Comparing nanobody variants against a DUF2170 family protein

The target is a DUF2170 family protein from Alphaproteobacteria. The nanobody sits on a mostly helical site where hydrophobic residues lie between a basic edge and an acidic one. Every structure here is computed, and every effect comes from a prediction of the interface rather than a measurement.

Target sequence: MSARQIPWTLHELKEALERSASFAENEVHCALSETQPDVLEVQLRSAGEITLFLTVGETQILTTTVLWPRDLQDDPAAFEAMMLRNHKKLLPLCALSIDEVDGKEYYELFGAMSVRSTLNSVETELRTIANSALELAADVGPRAGVV

Starting nanobody: EVQLVESGGGLVQAGGSLRLFCAASGFTRGNYVIAWLRQAPGKRREWVADIYSTGYINYADSVKDRFTISRDNAKNTVSLQMNSLKPEDTAIYFCARGSVYLYWMYDKSVEGLDYWGQGTQVTVSS

A model of the two together, with the target as the first chain:
Amino acid sequence: MSARQIPWTLHELKEALERSASFAENEVHCALSETQPDVLEVQLRSAGEITLFLTVGETQILTTTVLWPRDLQDDPAAFEAMMLRNHKKLLPLCALSIDEVDGKEYYELFGAMSVRSTLNSVETELRTIANSALELAADVGPRAGVV
Amino acid sequence: EVQLVESGGGLVQAGGSLRLFCAASGFTRGNYVIAWLRQAPGKRREWVADIYSTGYINYADSVKDRFTISRDNAKNTVSLQMNSLKPEDTAIYFCARGSVYLYWMYDKSVEGLDYWGQGTQVTVSS
Repeated sequence: MSARQIPWTLHELKEALERSASFAENEVHCALSETQPDVLEVQLRSAGEITLFLTVGETQILTTTVLWPRDLQDDPAAFEAMMLRNHKKLLPLCALSIDEVDGKEYYELFGAMSVRSTLNSVETELRTIANSALELAADVGPRAGVV
Repeated sequence: EVQLVESGGGLVQAGGSLRLFCAASGFTRGNYVIAWLRQAPGKRREWVADIYSTGYINYADSVKDRFTISRDNAKNTVSLQMNSLKPEDTAIYFCARGSVYLYWMYDKSVEGLDYWGQGTQVTVSS
């Protein structure tokens, strides 16, 4: 696969993902966000209800997905320290972050890659983050705090 | 349906080498660890080595520098190259798979490994 030499635009990326042969039929669904027009929303059928949010900046493609509210996490400081110390082992192609939505903090996964990345690399990033989010939520999330 | 199948075991003289294979099928995706464990007669199961889907690799002190774990993504196999074998390496060797997060939470214990092969016998004669 040759490297992409020209920076992606959000529009080009949307079209490329929609036409990608590496996804099964109806696997990927893309839509521009109605509330944030510079954000692409991507859903993978295999990843259930997870939404991936992509933005394209001058140098990078940023992919994010929301995990769970920080206030539902047992001992947030200990969890955050543990994840920070172990990201490289536990999270392929992404890391944990905290973001604020409507005045409330959420954990999220994010990955950043070159805006010149190949389509295959972008697809790998999307699949990897989505899978990591599902597994992290199932295995580590605040299940005991929610039940 | 997830399946793990070990192969490559056998009888070998001390100082010799064997290569074990763990073939995985039925995994569609996931952050996983593949671990090799062994159980000698009359002893507890012992962790030997593991490889994380992130590429992170760890070895037990007793096998460090003699054993090498590696992954063949094309064949979806993990292998354990065992060099300079000693009689105390004689055991049934198991490969097992688990969620990275549960395996890490349980500190490499069997509780974090949810799929197991049937094992392959390695016998090292003096």

On the target, the hydrophobic patch includes M82, L90, L91, L136 and V140, flanked by K88 and K89 and by E135 and D139. The nanobody covers it with Y101 and W104 from CDR3, gathers Y52, T54 and Y56 from CDR2 around K89, and adds N31 from CDR1. This design is the current lead to begin with, and all mutations are in the nanobody.

The first candidate combines Y52W with L102N in CDR3, and binding is likely to be far poorer. In the lead, Y52 rests against target K89 and L102 against target D139. The variant has no reliable pose, so I can't tell whether the bigger ring or the polar amide is responsible.

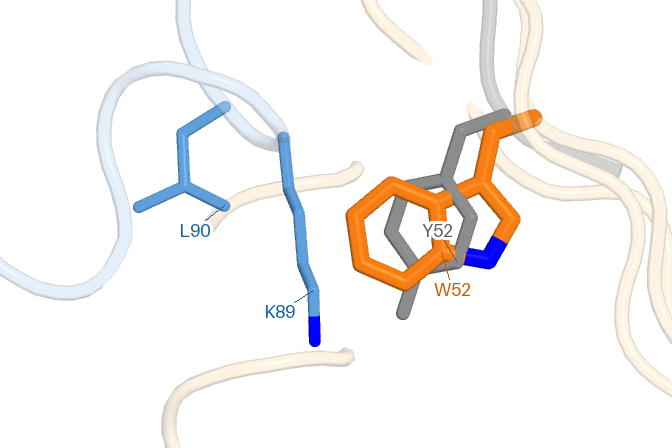
Y52W near target K89 and L90, with the old side chain in gray, the new one in orange and target residues in blue. Only one of the repeated predictions is pictured each time, with dashes for its possible hydrogen bonds; a bond that most other predictions lack is treated as absent in the text.

For the N31T variant, predicted affinity holds about steady. Threonine keeps the contact with target P92 and the backbone hydrogen bond to E135, and trades a hydrogen bond to S132 for another to E135. Nanobody R29 and G30 also engage E135, and R29 forms a salt bridge with target D139. These extra contacts bring no clear gain, so N31 stays.

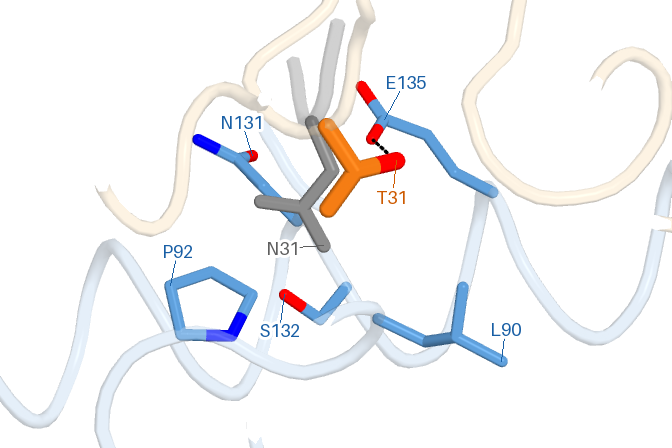
N31T among target P92, S132 and E135.

Per the model, R29D in CDR1 with Y101N probably impairs recognition severely. R29 only grazes the target, whereas Y101 lies against target L90, L91, E135, L136, D139 and V140 and hydrogen bonds to the L90 backbone. No convincing complex emerges. Losing the ring is a plausible cause, though placing aspartate near the acidic edge could also hurt.

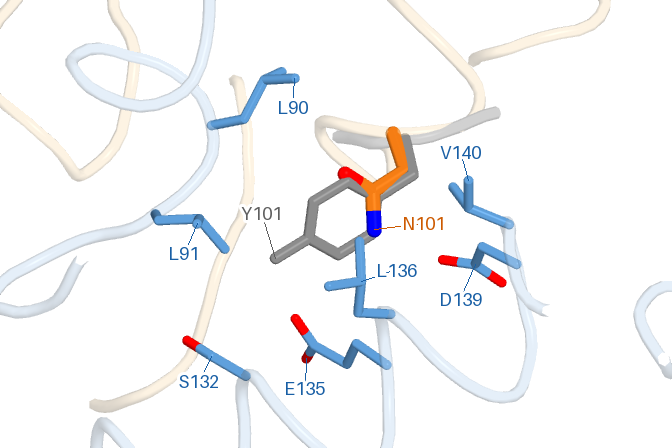
Y101N with target L90, L91, L136 and V140.

If Y52T and Y101K are made, binding is likely to be much weaker. Both aromatic contacts are given up, one at target K89 and one across the hydrophobic patch, and the nanobody's placement becomes uncertain. Burying a lysine among leucines is usually costly, but its effect isn't isolated here.

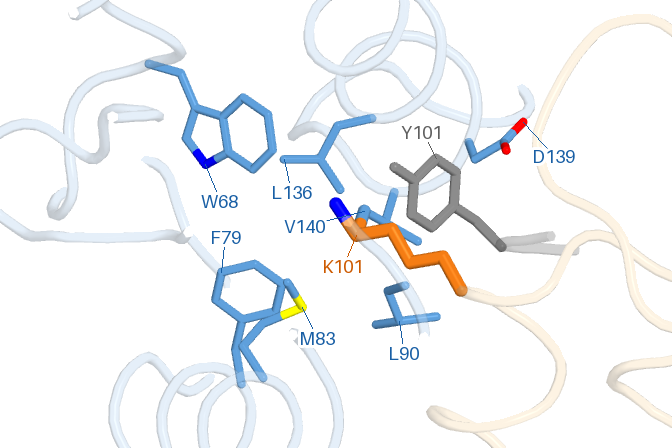
Y101K with target M83, L90, L136 and D139.

With Y101L and L102G, predicted affinity declines sharply, and there is no dependable pose. Leucine is hydrophobic but lacks the broad face that Y101 lays on the patch. Glycine removes the side chain touching target D139 and may also loosen CDR3.

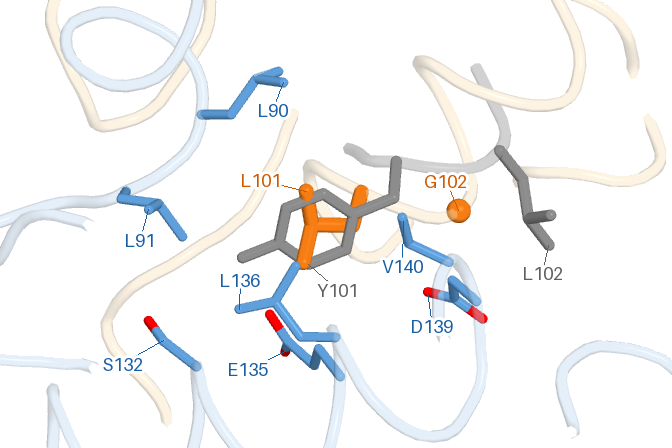
Y101L and L102G near target L90, L136 and D139.

The model suggests that N58D, in CDR2, enhances recognition. Neither asparagine nor aspartate makes a consistent target contact here, so the contacts don't explain the gain. A longer-range attraction to the target's lysines is one possibility. This candidate becomes the current lead.

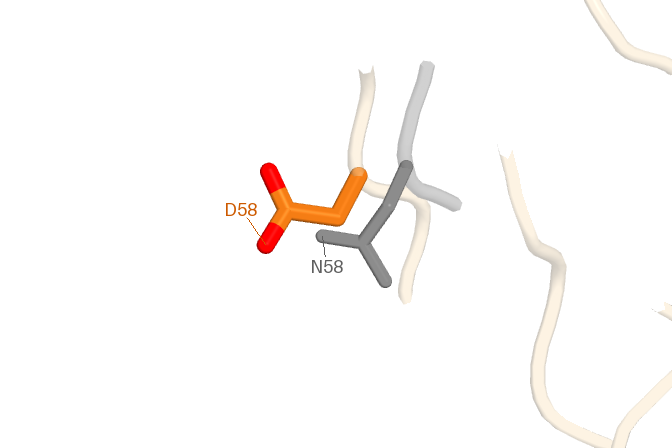
N58D, with no target residue close enough to be drawn.

Adding S99Y and Y101I in CDR3 is likely to make binding far poorer. The small S99 hydrogen bonds to target D139, and tyrosine may not fit in its place, while isoleucine offers the patch a shorter, branched surface. The model can't settle on a bound arrangement, so both explanations are tentative.

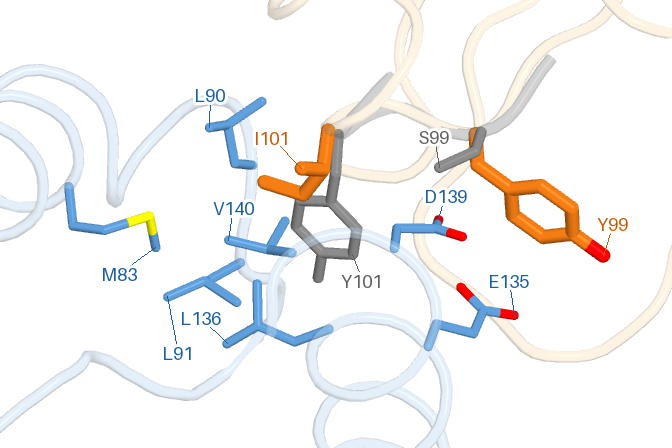
Y101I and S99Y laid onto the lead's pose, near target L90, E135, L136 and D139.

For Y56M with L102D, computed affinity drops steeply and no trustworthy pose remains. Y56 had lain against target K89, and a flexible methionine may be a poor substitute for its ring. L102D puts a negative charge where leucine met target D139, which could cause repulsion.

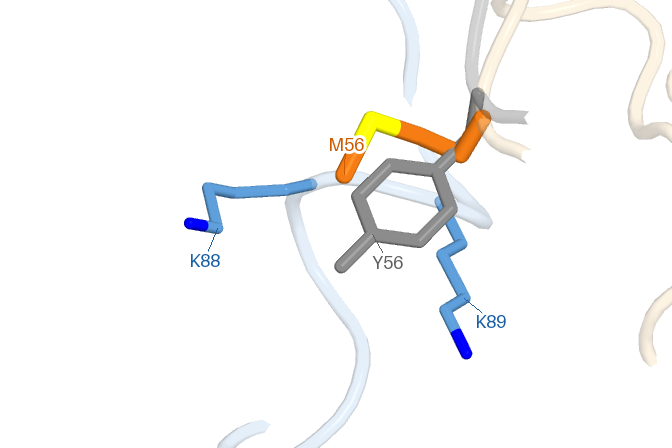
Y56M beside target K88 and K89.

Per the model, L102R probably leaves recognition intact. Arginine only brushes target D139, with no salt bridge despite the opposite charges, and nanobody N31 loses its hydrogen bond to target S132. Leucine therefore seems replaceable here, but the current lead keeps it.

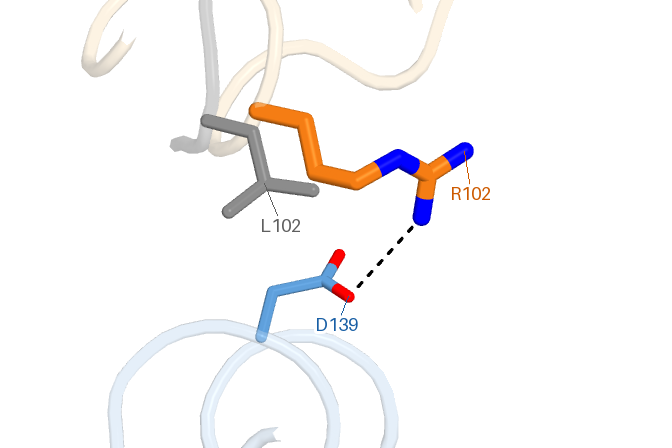
L102R beside target D139.

If Y101R and W104D are made together, expect much poorer binding. In the lead, W104 covers target M82, N86 and L90, alongside the surface under Y101. Both rings give way to charged groups, which presumably suit this greasy surface badly, and the model finds no clear way to seat the nanobody.

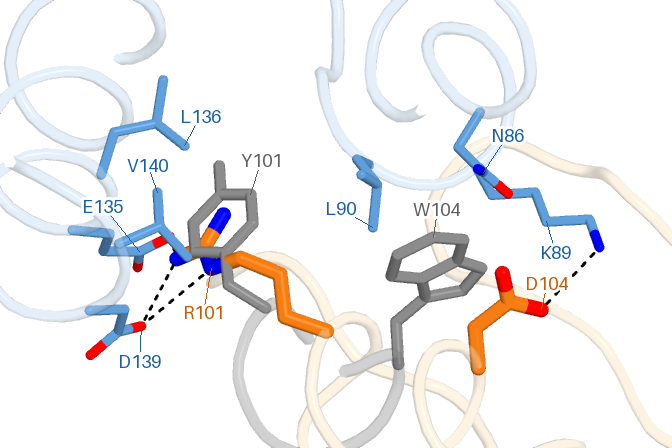
Y101R and W104D with target N86, L90, L136 and D139.

For N31F alone, predicted affinity falls a long way. Asparagine had fitted against target P92 while hydrogen bonding to S132 and, through the backbone, E135. No reliable pose survives. Since threonine is tolerated, I infer that phenylalanine is too bulky or too nonpolar for this spot.

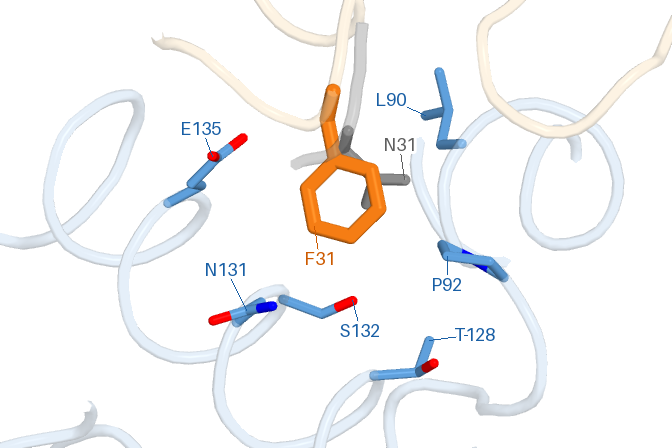
N31F among target P92, N131, S132 and E135.

N31R with Y52N probably impairs recognition badly, according to the model. One mutation puts a long side chain into that same spot by target P92, and the other removes the ring from target K89. Either could explain why the complex is poorly defined.

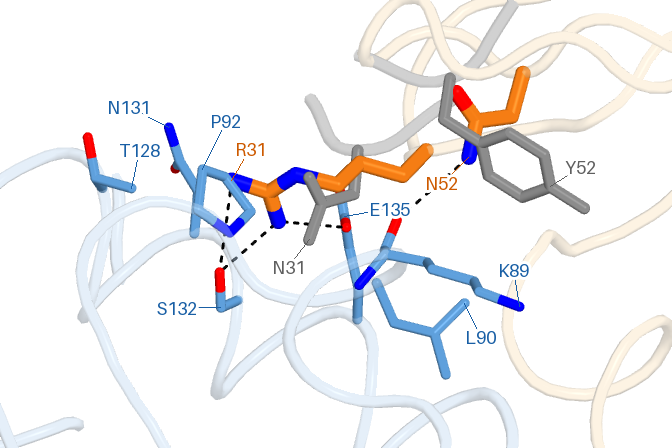
N31R and Y52N with target K89, P92, S132 and E135.

If N31F is paired with M105G in CDR3, binding is likely to be far poorer, again without a credible pose. M105 only skims target D139. N31F alone already gives a large loss, and trimming the methionine doesn't rescue it.

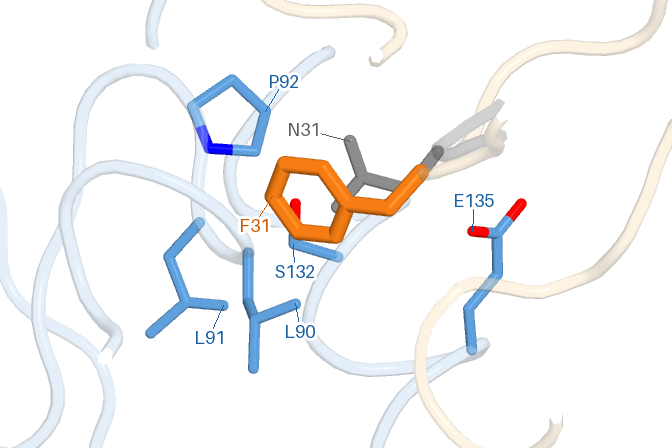
N31F laid onto the lead's pose, near target P92, S132 and E135.

For R29T with Y101F, predicted affinity improves greatly. Without the hydroxyl, F101 gives up the hydrogen bond to target L90 and the contact with D139, but it keeps the other packing, reaches M83 and gains a backbone hydrogen bond to E135. Nanobody Y52 and T54 now touch target L90 too, while N31 leaves its old partners for target N131. T29 has no steady contact, where R29 had only marginal ones.

My reading is that a fully nonpolar ring settles better into the patch, although neither mutation is tested alone. Both join N58D in the current lead.

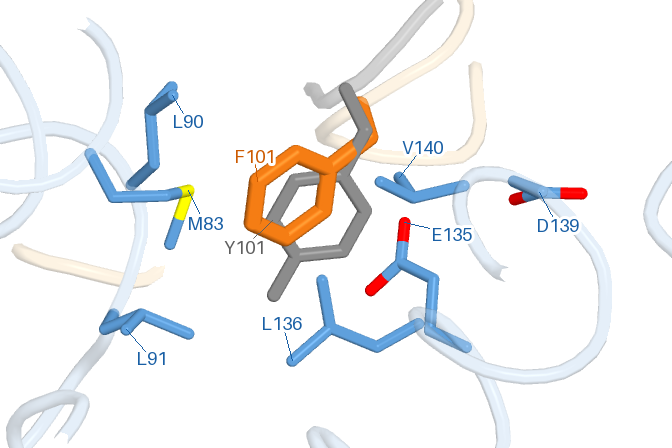
Y101F among target M83, L90, L91, L136 and V140.

Per the model, Y56F with S99T probably enhances recognition. F56 lies against target K88 as well as K89, and nanobody D58 now forms a salt bridge with K89. T99 does what serine did, touching target E135 and hydrogen bonding to D139. The new contacts are in CDR2, but the gain belongs to the pair, and both are carried forward.

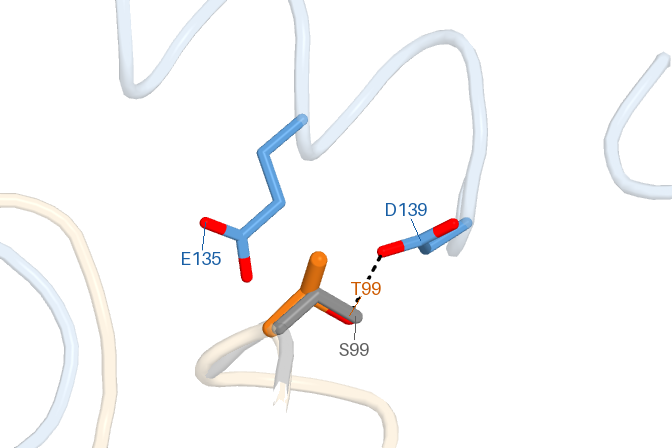
S99T beside target E135 and D139.

If F101I and W104Y are made, binding is likely to be far poorer. I101 still touches target M83, L90, L136 and V140 and keeps the backbone hydrogen bond, but loses packing against L91 and E135. Y104 retains the tryptophan's partners and adds a hydrogen bond to target N86. The smaller side chains may fill the patch less completely even though most contacts persist. Neither is kept.

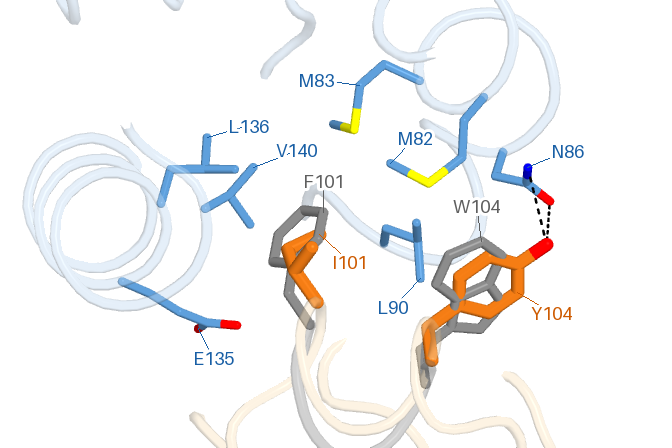
F101I and W104Y with target M82, M83, N86, L90 and L136.

The best design overall carries R29T, Y56F, N58D, S99T and Y101F. It is predicted to bind far better than the start, with a confidently modelled interface.

Final nanobody: EVQLVESGGGLVQAGGSLRLFCAASGFTTGNYVIAWLRQAPGKRREWVADIYSTGFIDYADSVKDRFTISRDNAKNTVSLQMNSLKPEDTAIYFCARGTVFLYWMYDKSVEGLDYWGQGTQVTVSS

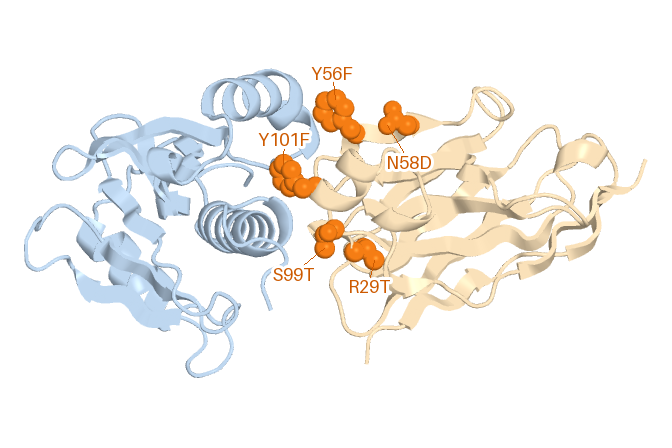
The whole final complex, with the target in pale blue, the nanobody in pale orange and side chains that differ from the start as orange spheres.

For this target, the predictions favor large aromatics on the hydrophobic patch, with phenylalanine at nanobody position 101 and tryptophan at 104. Around target K88 and K89 they favor rings at 52 and 56 and aspartate at 58, alongside T54, which hydrogen bonds to the K89 backbone but is never varied. At the acidic edge, they favor a small hydroxyl side chain at 99 for target D139 and a small polar residue at 31. Position 102 accepts leucine or arginine.

The predictions argue against a bulky ring at 31. They also disfavor nonaromatic residues at 101, replacing Y52 and shrinking W104, though the evidence for those comes only from paired mutations.